Scientist: The target is a flavin reductase family protein from Actinomycetes: MPQKLDELAARFCDAMAAVCTPVAVVTAMDGERPHGTTVSAFASLSMSPPSVLVSLDRGSDLLALALESGRFGMNVLGSGQSKLAAQFARKGPDKFQDVPWRVDAGLPRIADVPHWIAADVMETLEVADHTVLFGRVMDIASETIPPLTYHGRVFGTHAAIAPMHTTAGGTHR

The starting nanobody, numbered sequentially along its chain, is: DVQLQASGGGSVQAGGSLRLSCVASQNLSSRVVMGWYRQVPGSQRERVALIHGSSTFYAGSVEGRFTISRDNAKNSIYLQMNNLKPEDSAVYYCRAMRGRSYWGQGTQVTVSS

The predicted pose of the binder on its target:
């Protein structure tokens, strides 16, 4: 039933919006012009070798550039970068307007991200309306910056749950 | 090594159609990124279309007019060019990207007004 499938899709959309996700901008070069797109569908894949995965819409311009070059950058965003996340989620050619960035390993690296990851495409998988890129990590740079999260359709950050302390070794309380 | 043979260029009046073909010397997986590029003398080579699996990508200047396709049984990709304009005149090259780039020889497309 088409209406039943539409209802399921709506429930899926609501459920996924409620799942707390990290936020990143995947980047690639078109000659000397930088491109990027906001994603939440990324994860660590393996330690041997260090590798990541990212899911991109089949029609994504970023996907075309990453496939053509065989490379992509992953800019994991910090808690102060929700405006960048929104800017790179838009379509159009001007996503890098007023964005501090530089070329690193032939890829656009956004300034002041908590994690920069340069990756070579090692494998691809087409499923449904997306392509998953499997990237072999070639370089990482990190800074101590709180993460950007997306949860309940609102940008946020991580808050630590208070540690459970045993009093076995404690001298107070 | 992969050898690519491009063909199908020619002369046509504006509004006309041409179909380019590119045959690879060996069977290439549909996961191999292939594409069409074009170059006008004195300019840089520009991307026209790419194909990867079932995904296709087009330059804005040709979107809606050109269609890239792949026939794996014939180790071939094609570029169907409709509603041709004089600014589409160029040498067209096919490319395969497998570890490195492999380029076909060019085929001339000339569109007269």
């Amino acid at each position: 039933m088409p209406q039943k499938l539409d209802e399921l899709a709506a429930r899926f959309c609501d459920a996924m919006a409620a799942v707390c996700t990290p936020v990143a901008v995947v980047t690639a070069m078109d000659g000397e012009r930088p491109h990027g797109t906001t994603v939440s569908a990324f994860a660590s894949l393996s330690m041997s070798p260090p590798s990541v995965l990212v899911s991109l819409d089949r029609g994504s311009d970023l996907l075309a550039l990453a496939l053509e070059s065989g490379r992509f950058g992953m800019n994991v965003l910090g808690s102060g970068q929700s405006k960048l996340a929104a800017q790179f989620a838009r379509k159009g050619p001007d996503k890098f307007q007023d964005v501090p960035w530089r070329v690193d390993a032939g890829l656009p690296r956004i300034a002041d991200v908590p994690h920069w990851i340069a990756a070579d495409v090692m494998e691809t998988l087409e499923v449904a309306d997306h392509t998953v890129l499997f990237g072999r990590v070639m370089d990482i740079a990190s800074e101590t910056i709180p993460p950007l999260t997306y949860h309940g359709r609102v940008f946020g950050t991580h808050a630590a749950i208070a540690p459970m302390h045993t009093t076995a070794g404690g001298t107070h309380r | 090594d992969v050898q690519l043979q491009a063909s199908g260029g020619g002369s046509v009046q504006a509004g006309g159609s041409l179909r380019l073909s590119c045959v690879a010397s060996q069977n290439l997986s549909s996961r191999v990124v292939m594409g069409w590029y074009r170059q006008v003398p004195g300019s840089q080579r520009e991307r026209v279309a790419l194909i990867h699996g079932s995904s296709t990508f087009y330059a804005g200047s040709v979107e809606g007019r050109f269609t890239i396709s792949r026939d794996n049984a014939k180790n071939s990709i094609y570029l169907q060019m409709n509603n041709l304009k004089p600014e589409d005149s160029a040498v067209y090259y096919c490319r395969a990207m497998r570890g490195r780039s492999y380029w076909g020889q060019g085929t001339q497309v000339t569109v007269s007004s």

Colleague: All structures and binding outcomes here are computed predictions, not measurements.

Scientist: Choose one label for S55R, in the binder's CDR2: beneficial, detrimental, or neutral.

Colleague: Strongly detrimental, by prediction. Serine rests against target R58 and hydrogen-bonds to target E126, partly through backbone. The mutant has no reliable pose. Arginine could pair with a glutamate, but it is probably too long for this spot.

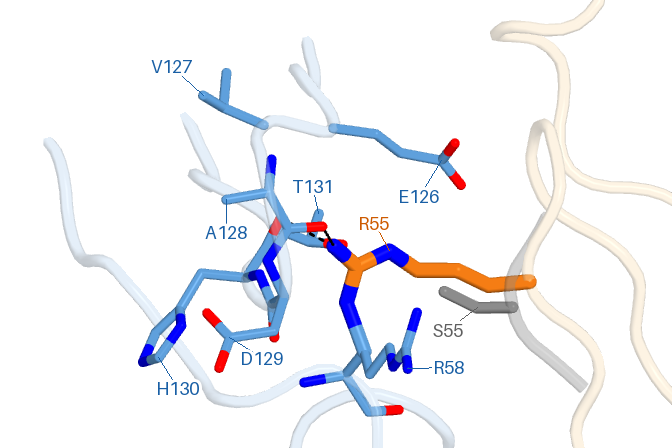
S55R near target R58, E126 and T131, with the old side chain gray, the new one orange and target residues blue. Only one of the repeated predictions is pictured each time, with dashes for its possible hydrogen bonds; the text counts only contacts that most of the models share.

Scientist: Does V33I, in CDR1, sacrifice binding strength?

Colleague: Yes, a great deal of predicted strength. Valine lies against target L67, and with isoleucine the binder cannot be placed with confidence. The difference is just one carbon, which suggests there is little spare room.

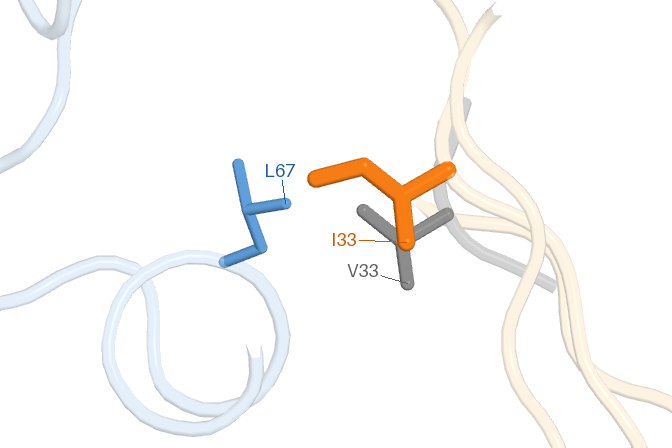
V33I beside target L67.

Scientist: Is H52R, in CDR2, expected to be affinity-enhancing or affinity-reducing?

Colleague: Expected to be greatly enhancing, and this mutant becomes the incumbent, our best so far. Histidine touches and hydrogen-bonds to target T124. Arginine does both and also reaches target E123 for a salt bridge, a plausible source of the gain. The surroundings adjust too: binder S55 gains a hydrogen bond to target T124, and binder L50 replaces V33 against target L67.

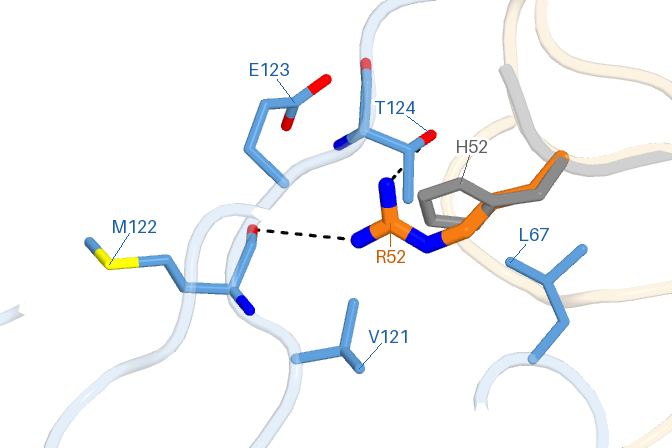
H52R near target L67, E123 and T124, with the old binder laid onto the new pose.

Scientist: Which direction does affinity move with T56I, also in CDR2?

Colleague: Sharply downward in the prediction. Threonine hydrogen-bonds to target E126, while the mutant finds no dependable pose. Isoleucine is bulkier and has no hydroxyl, likely a poor match for a carboxylate.

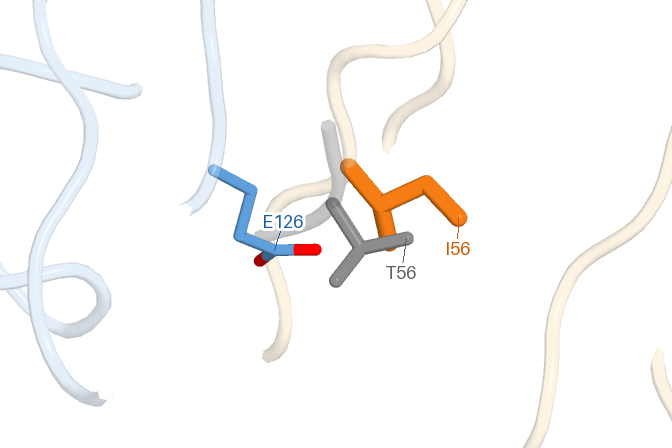
T56I beside target E126.

Scientist: How would you label T56V?

Colleague: Detrimental to predicted binding, though less severely. Valine only grazes target R58, E126 and T131, and the hydrogen bonding is gone. Since it has nearly threonine's shape, I infer that the hydroxyl matters and that isoleucine's bulk adds a further cost.

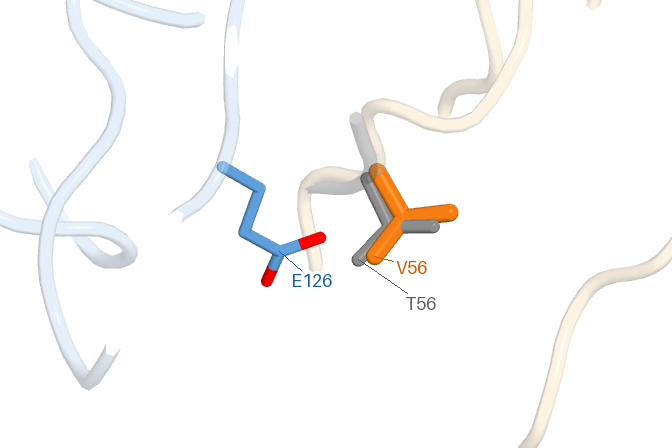
T56V beside target E126.

Scientist: Does V33A sacrifice binding strength?

Colleague: No, predicted strength improves, and A33 joins R52 in the incumbent. Valine by now only brushes target L67, whereas alanine sits against target E68. Binder R52 gives up its salt bridge to target E123, instead lying against target L67 and hydrogen-bonding to its backbone. A smaller residue may let the binder settle onto this helix, which fits the isoleucine result.

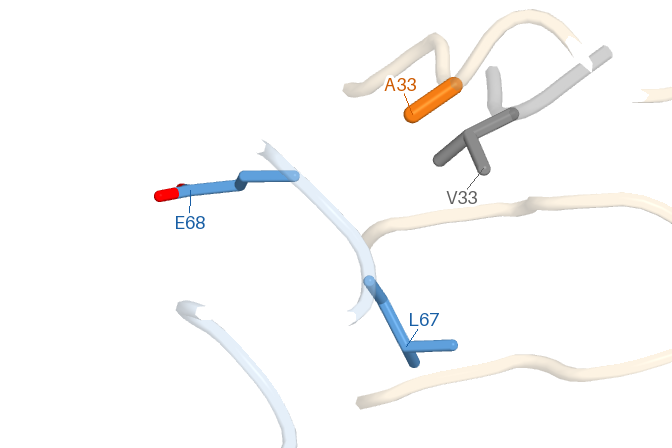
V33A beside target L67 and E68.

Scientist: Should we expect R31N, in CDR1, to enhance or reduce affinity?

Colleague: Neither; predicted affinity is about the same, so R31 stays. In this design, neither arginine nor asparagine holds a steady contact with the target. Binder S55 gains some packing against target T124, to no evident benefit.

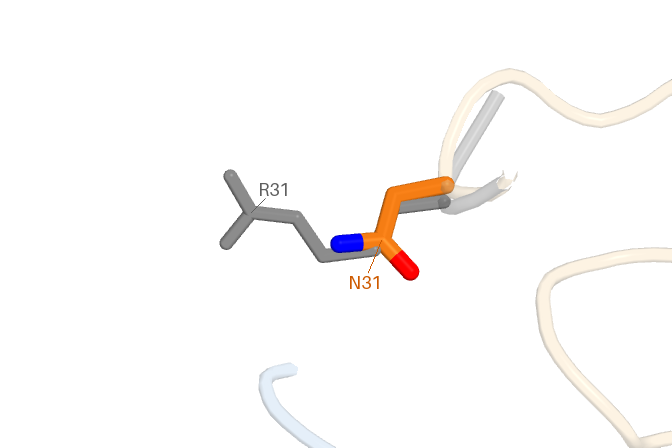
R31N, with no target residue close enough to draw.

Scientist: Which way does affinity go with L50M, in CDR2?

Colleague: Far downward, as modelled. Leucine fits against A64 and E68 on the target helix, and the mutant has no trustworthy pose. Both side chains are hydrophobic, so leucine's compact, branched shape may be what counts.

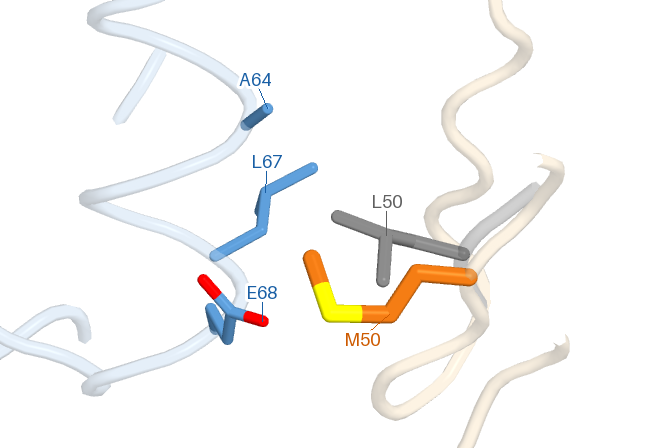
L50M near target A64, L67 and E68.

Scientist: Is S55Y beneficial, detrimental, or neutral?

Colleague: Predicted to be highly detrimental. The incumbent's serine hydrogen-bonds to target T124 and nestles against target E126. With tyrosine, no convincing complex emerges. Like arginine, it is probably too large to fit against this strand, even though it keeps a hydroxyl.

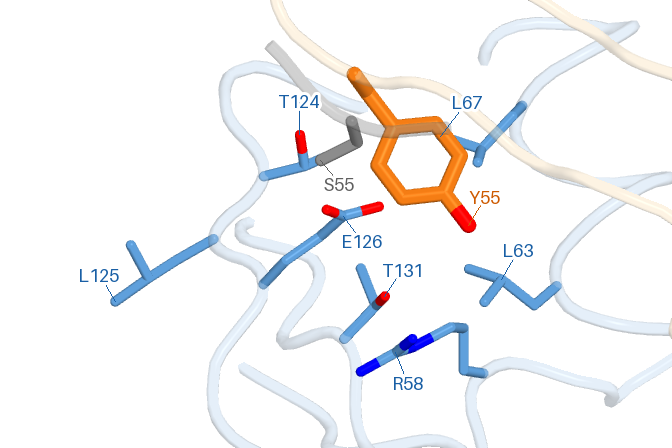
S55Y near target R58, L67, T124 and E126.

Scientist: Does R52Y cost binding strength?

Colleague: Yes, computed strength falls. Tyrosine touches target L67, T124 and T131, but trades arginine's hydrogen bond to the L67 backbone for one to T124. The pose shifts: binder S54 gains hydrogen bonds to target E126, while binder A33 and L50 leave target E68, and binder R47 leaves target A64. The gains on the strand seem not to repay the losses on the helix.

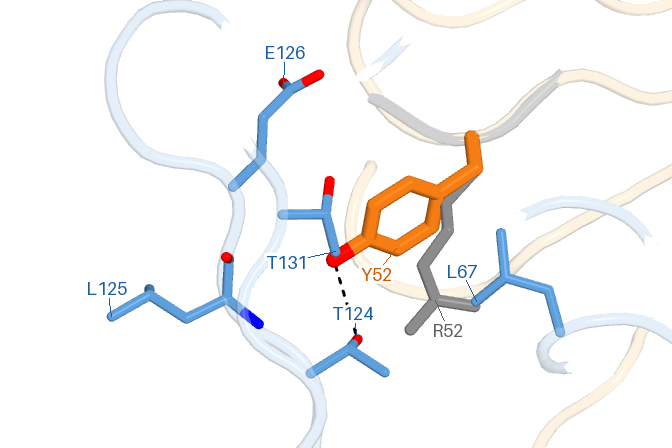
R52Y near target L67, T124 and T131, with the old binder laid onto the new pose.

Scientist: Is R52M expected to enhance or reduce affinity?

Colleague: Expected to reduce it greatly, and the mutant's placement is uncertain. Methionine is long and flexible like arginine, but its uncharged side chain cannot donate a hydrogen bond to the backbone of target L67. Length alone appears insufficient.

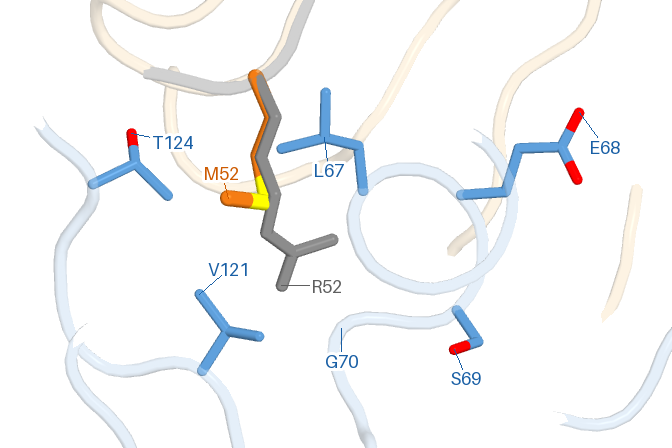
R52M near target L67, E68 and T124, with the mutant laid onto the earlier design's pose.

Scientist: Where does affinity move with S54E, in CDR2?

Colleague: Predicted affinity stays roughly put, and serine is kept. It only skims target T124 and E126, and glutamate likewise just skims E126. Such marginal contact may explain why a negative charge is tolerated near an acidic residue.

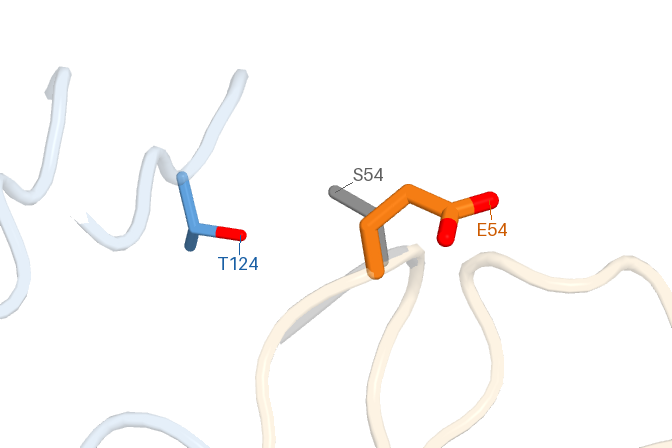
S54E beside target T124.

Scientist: Choose a label for R98P, in CDR3.

Colleague: Beneficial in the prediction, so the incumbent now carries P98 with A33 and R52. Neither arginine nor proline makes a lasting target contact, so their contacts don't explain the gain. Proline might steady the loop, but that is conjecture.

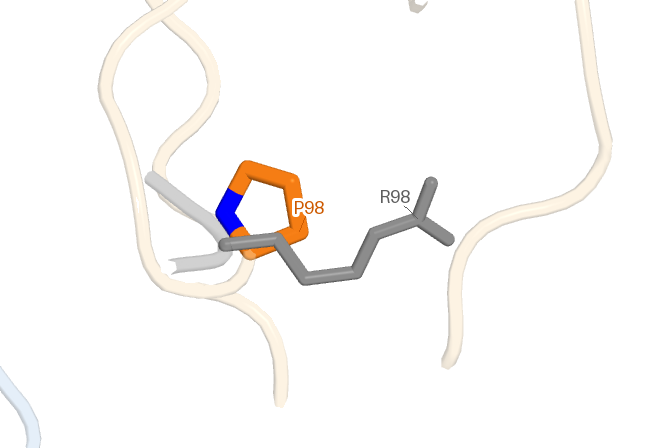
R98P, with no target residue close enough to draw.

Scientist: On this new incumbent, does S55Y sacrifice strength?

Colleague: Yes, predicted strength again drops steeply. Serine still hydrogen-bonds to target T124 and rests on target E126, and tyrosine again leaves no reliable pose. The CDR3 substitution apparently makes no extra room here.

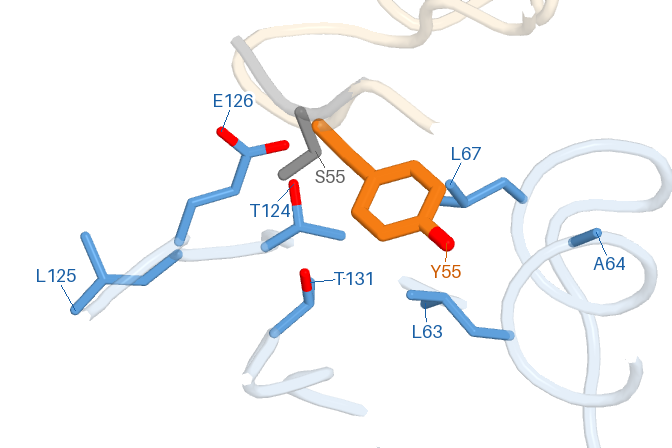
S55Y near target L67, T124 and E126, with the mutant laid onto the earlier design's pose.

Scientist: Is R52H, which restores the starting residue, expected to be enhancing or reducing?

Colleague: Expected to be strongly reducing. Histidine touches target L67 and T124 and hydrogen-bonds to T124, but the bond to the L67 backbone is lost. As with tyrosine, the pose shifts, and binder A33, R47 and L50 lose packing on the target helix. New contacts, including a salt bridge from binder R47 to target D30, do not compensate. Arginine seems to support a seating that neither ring can.

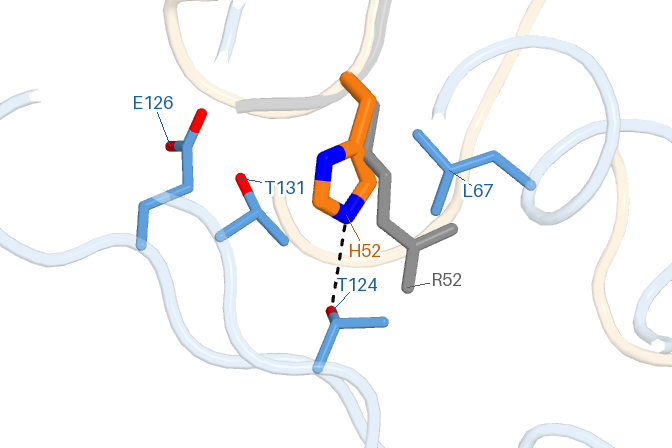
R52H near target L67, T124 and E126, with the old binder laid onto the new pose.

Scientist: Which direction does affinity take with R31K?

Colleague: It hardly moves in the prediction, so the incumbent stands. Binder R31 now forms a salt bridge with target E123 and a hydrogen bond to the backbone of target M122. Lysine keeps only the salt bridge, suggesting that the backbone bond adds little.

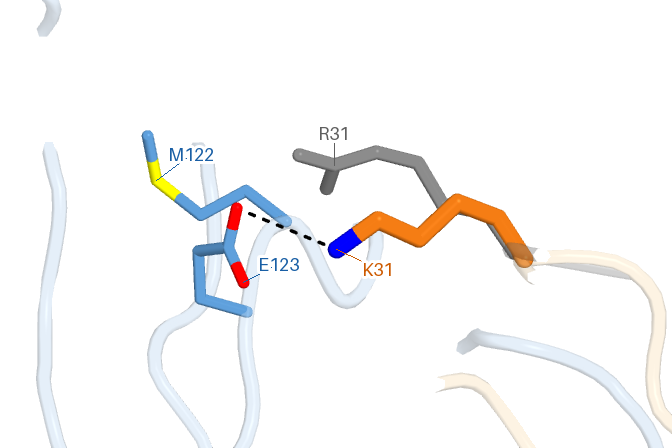
R31K beside target M122 and E123.

Scientist: Which label fits A33R?

Colleague: Severely detrimental, as computed. Alanine tucks against target E68, while arginine yields no credible pose, despite a charge that complements glutamate. With alanine ahead of valine, and isoleucine far behind valine, size looks like the deciding factor.

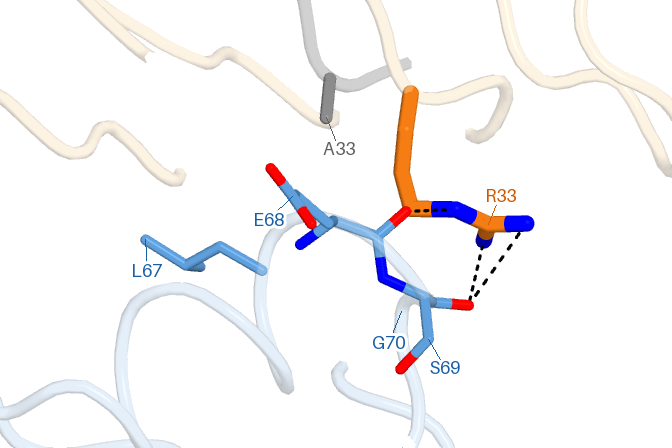
A33R near target L67, E68, S69 and G70.

Scientist: Does F57Q, in CDR2, sacrifice binding strength?

Colleague: Yes, the predicted loss is large. Phenylalanine covers target G59 and A64, and with glutamine the pose is unresolved. Those small residues probably offer a shallow surface that suits a flat, nonpolar ring better than a flexible amide.

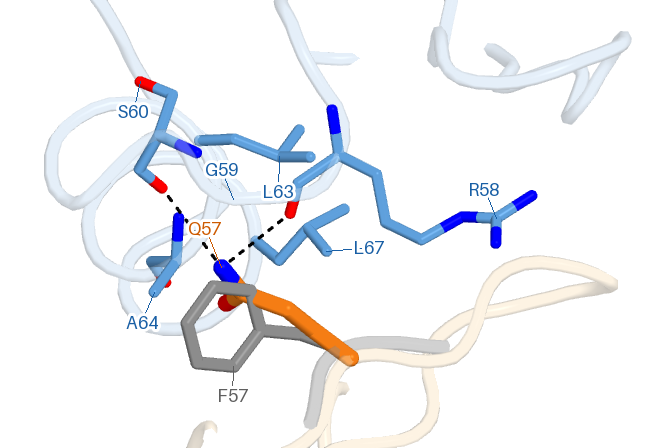
F57Q near target R58, G59, L63 and A64.

Scientist: Which design is best overall?

Colleague: The one carrying V33A, H52R and R98P, predicted to bind far better than the start, with a confidently modelled interface: DVQLQASGGGSVQAGGSLRLSCVASQNLSSRVAMGWYRQVPGSQRERVALIRGSSTFYAGSVEGRFTISRDNAKNSIYLQMNNLKPEDSAVYYCRAMPGRSYWGQGTQVTVSS

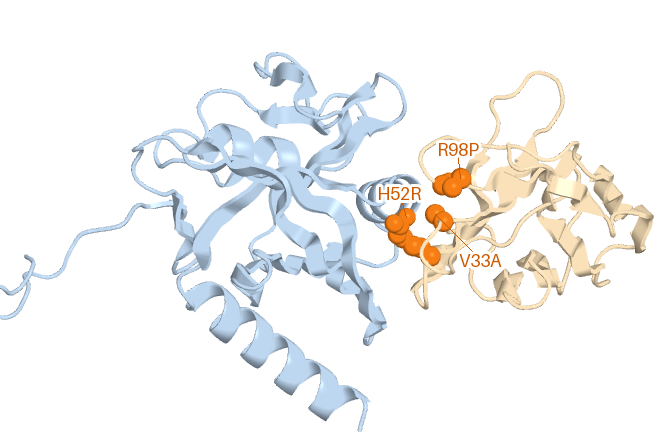
The whole final complex, with the target pale blue, the binder pale orange and the side chains that differ from the start as orange spheres.

Scientist: So what does this target want from a binder?

Colleague: The predictions favor a close fit to the target helix bearing A64, L67 and E68. On the binder, that means a small alanine at 33, a branched leucine at 50, an aromatic ring at 57, and arginine at 52 to reach the helix backbone. Target E68 also receives salt bridges from binder R47 and R95, a hydrogen bond from binder Y37 and packing from binder M97, while binder E63 pairs with target R58. No mutant tests those five binder positions.

Along the target strand bearing T124 and E126, the predictions favor small hydroxyl-bearing residues, binder S55 and T56. They also favor proline at binder 98, without steady contact, and tolerate the substitutions tried at 31 and 54. They disfavor bulk at 33 or 55, nonpolar residues at 56, methionine at 50, glutamine at 57, and histidine, tyrosine or methionine at 52. Although the site is rich in glutamates, added arginine appears to help only where it has room.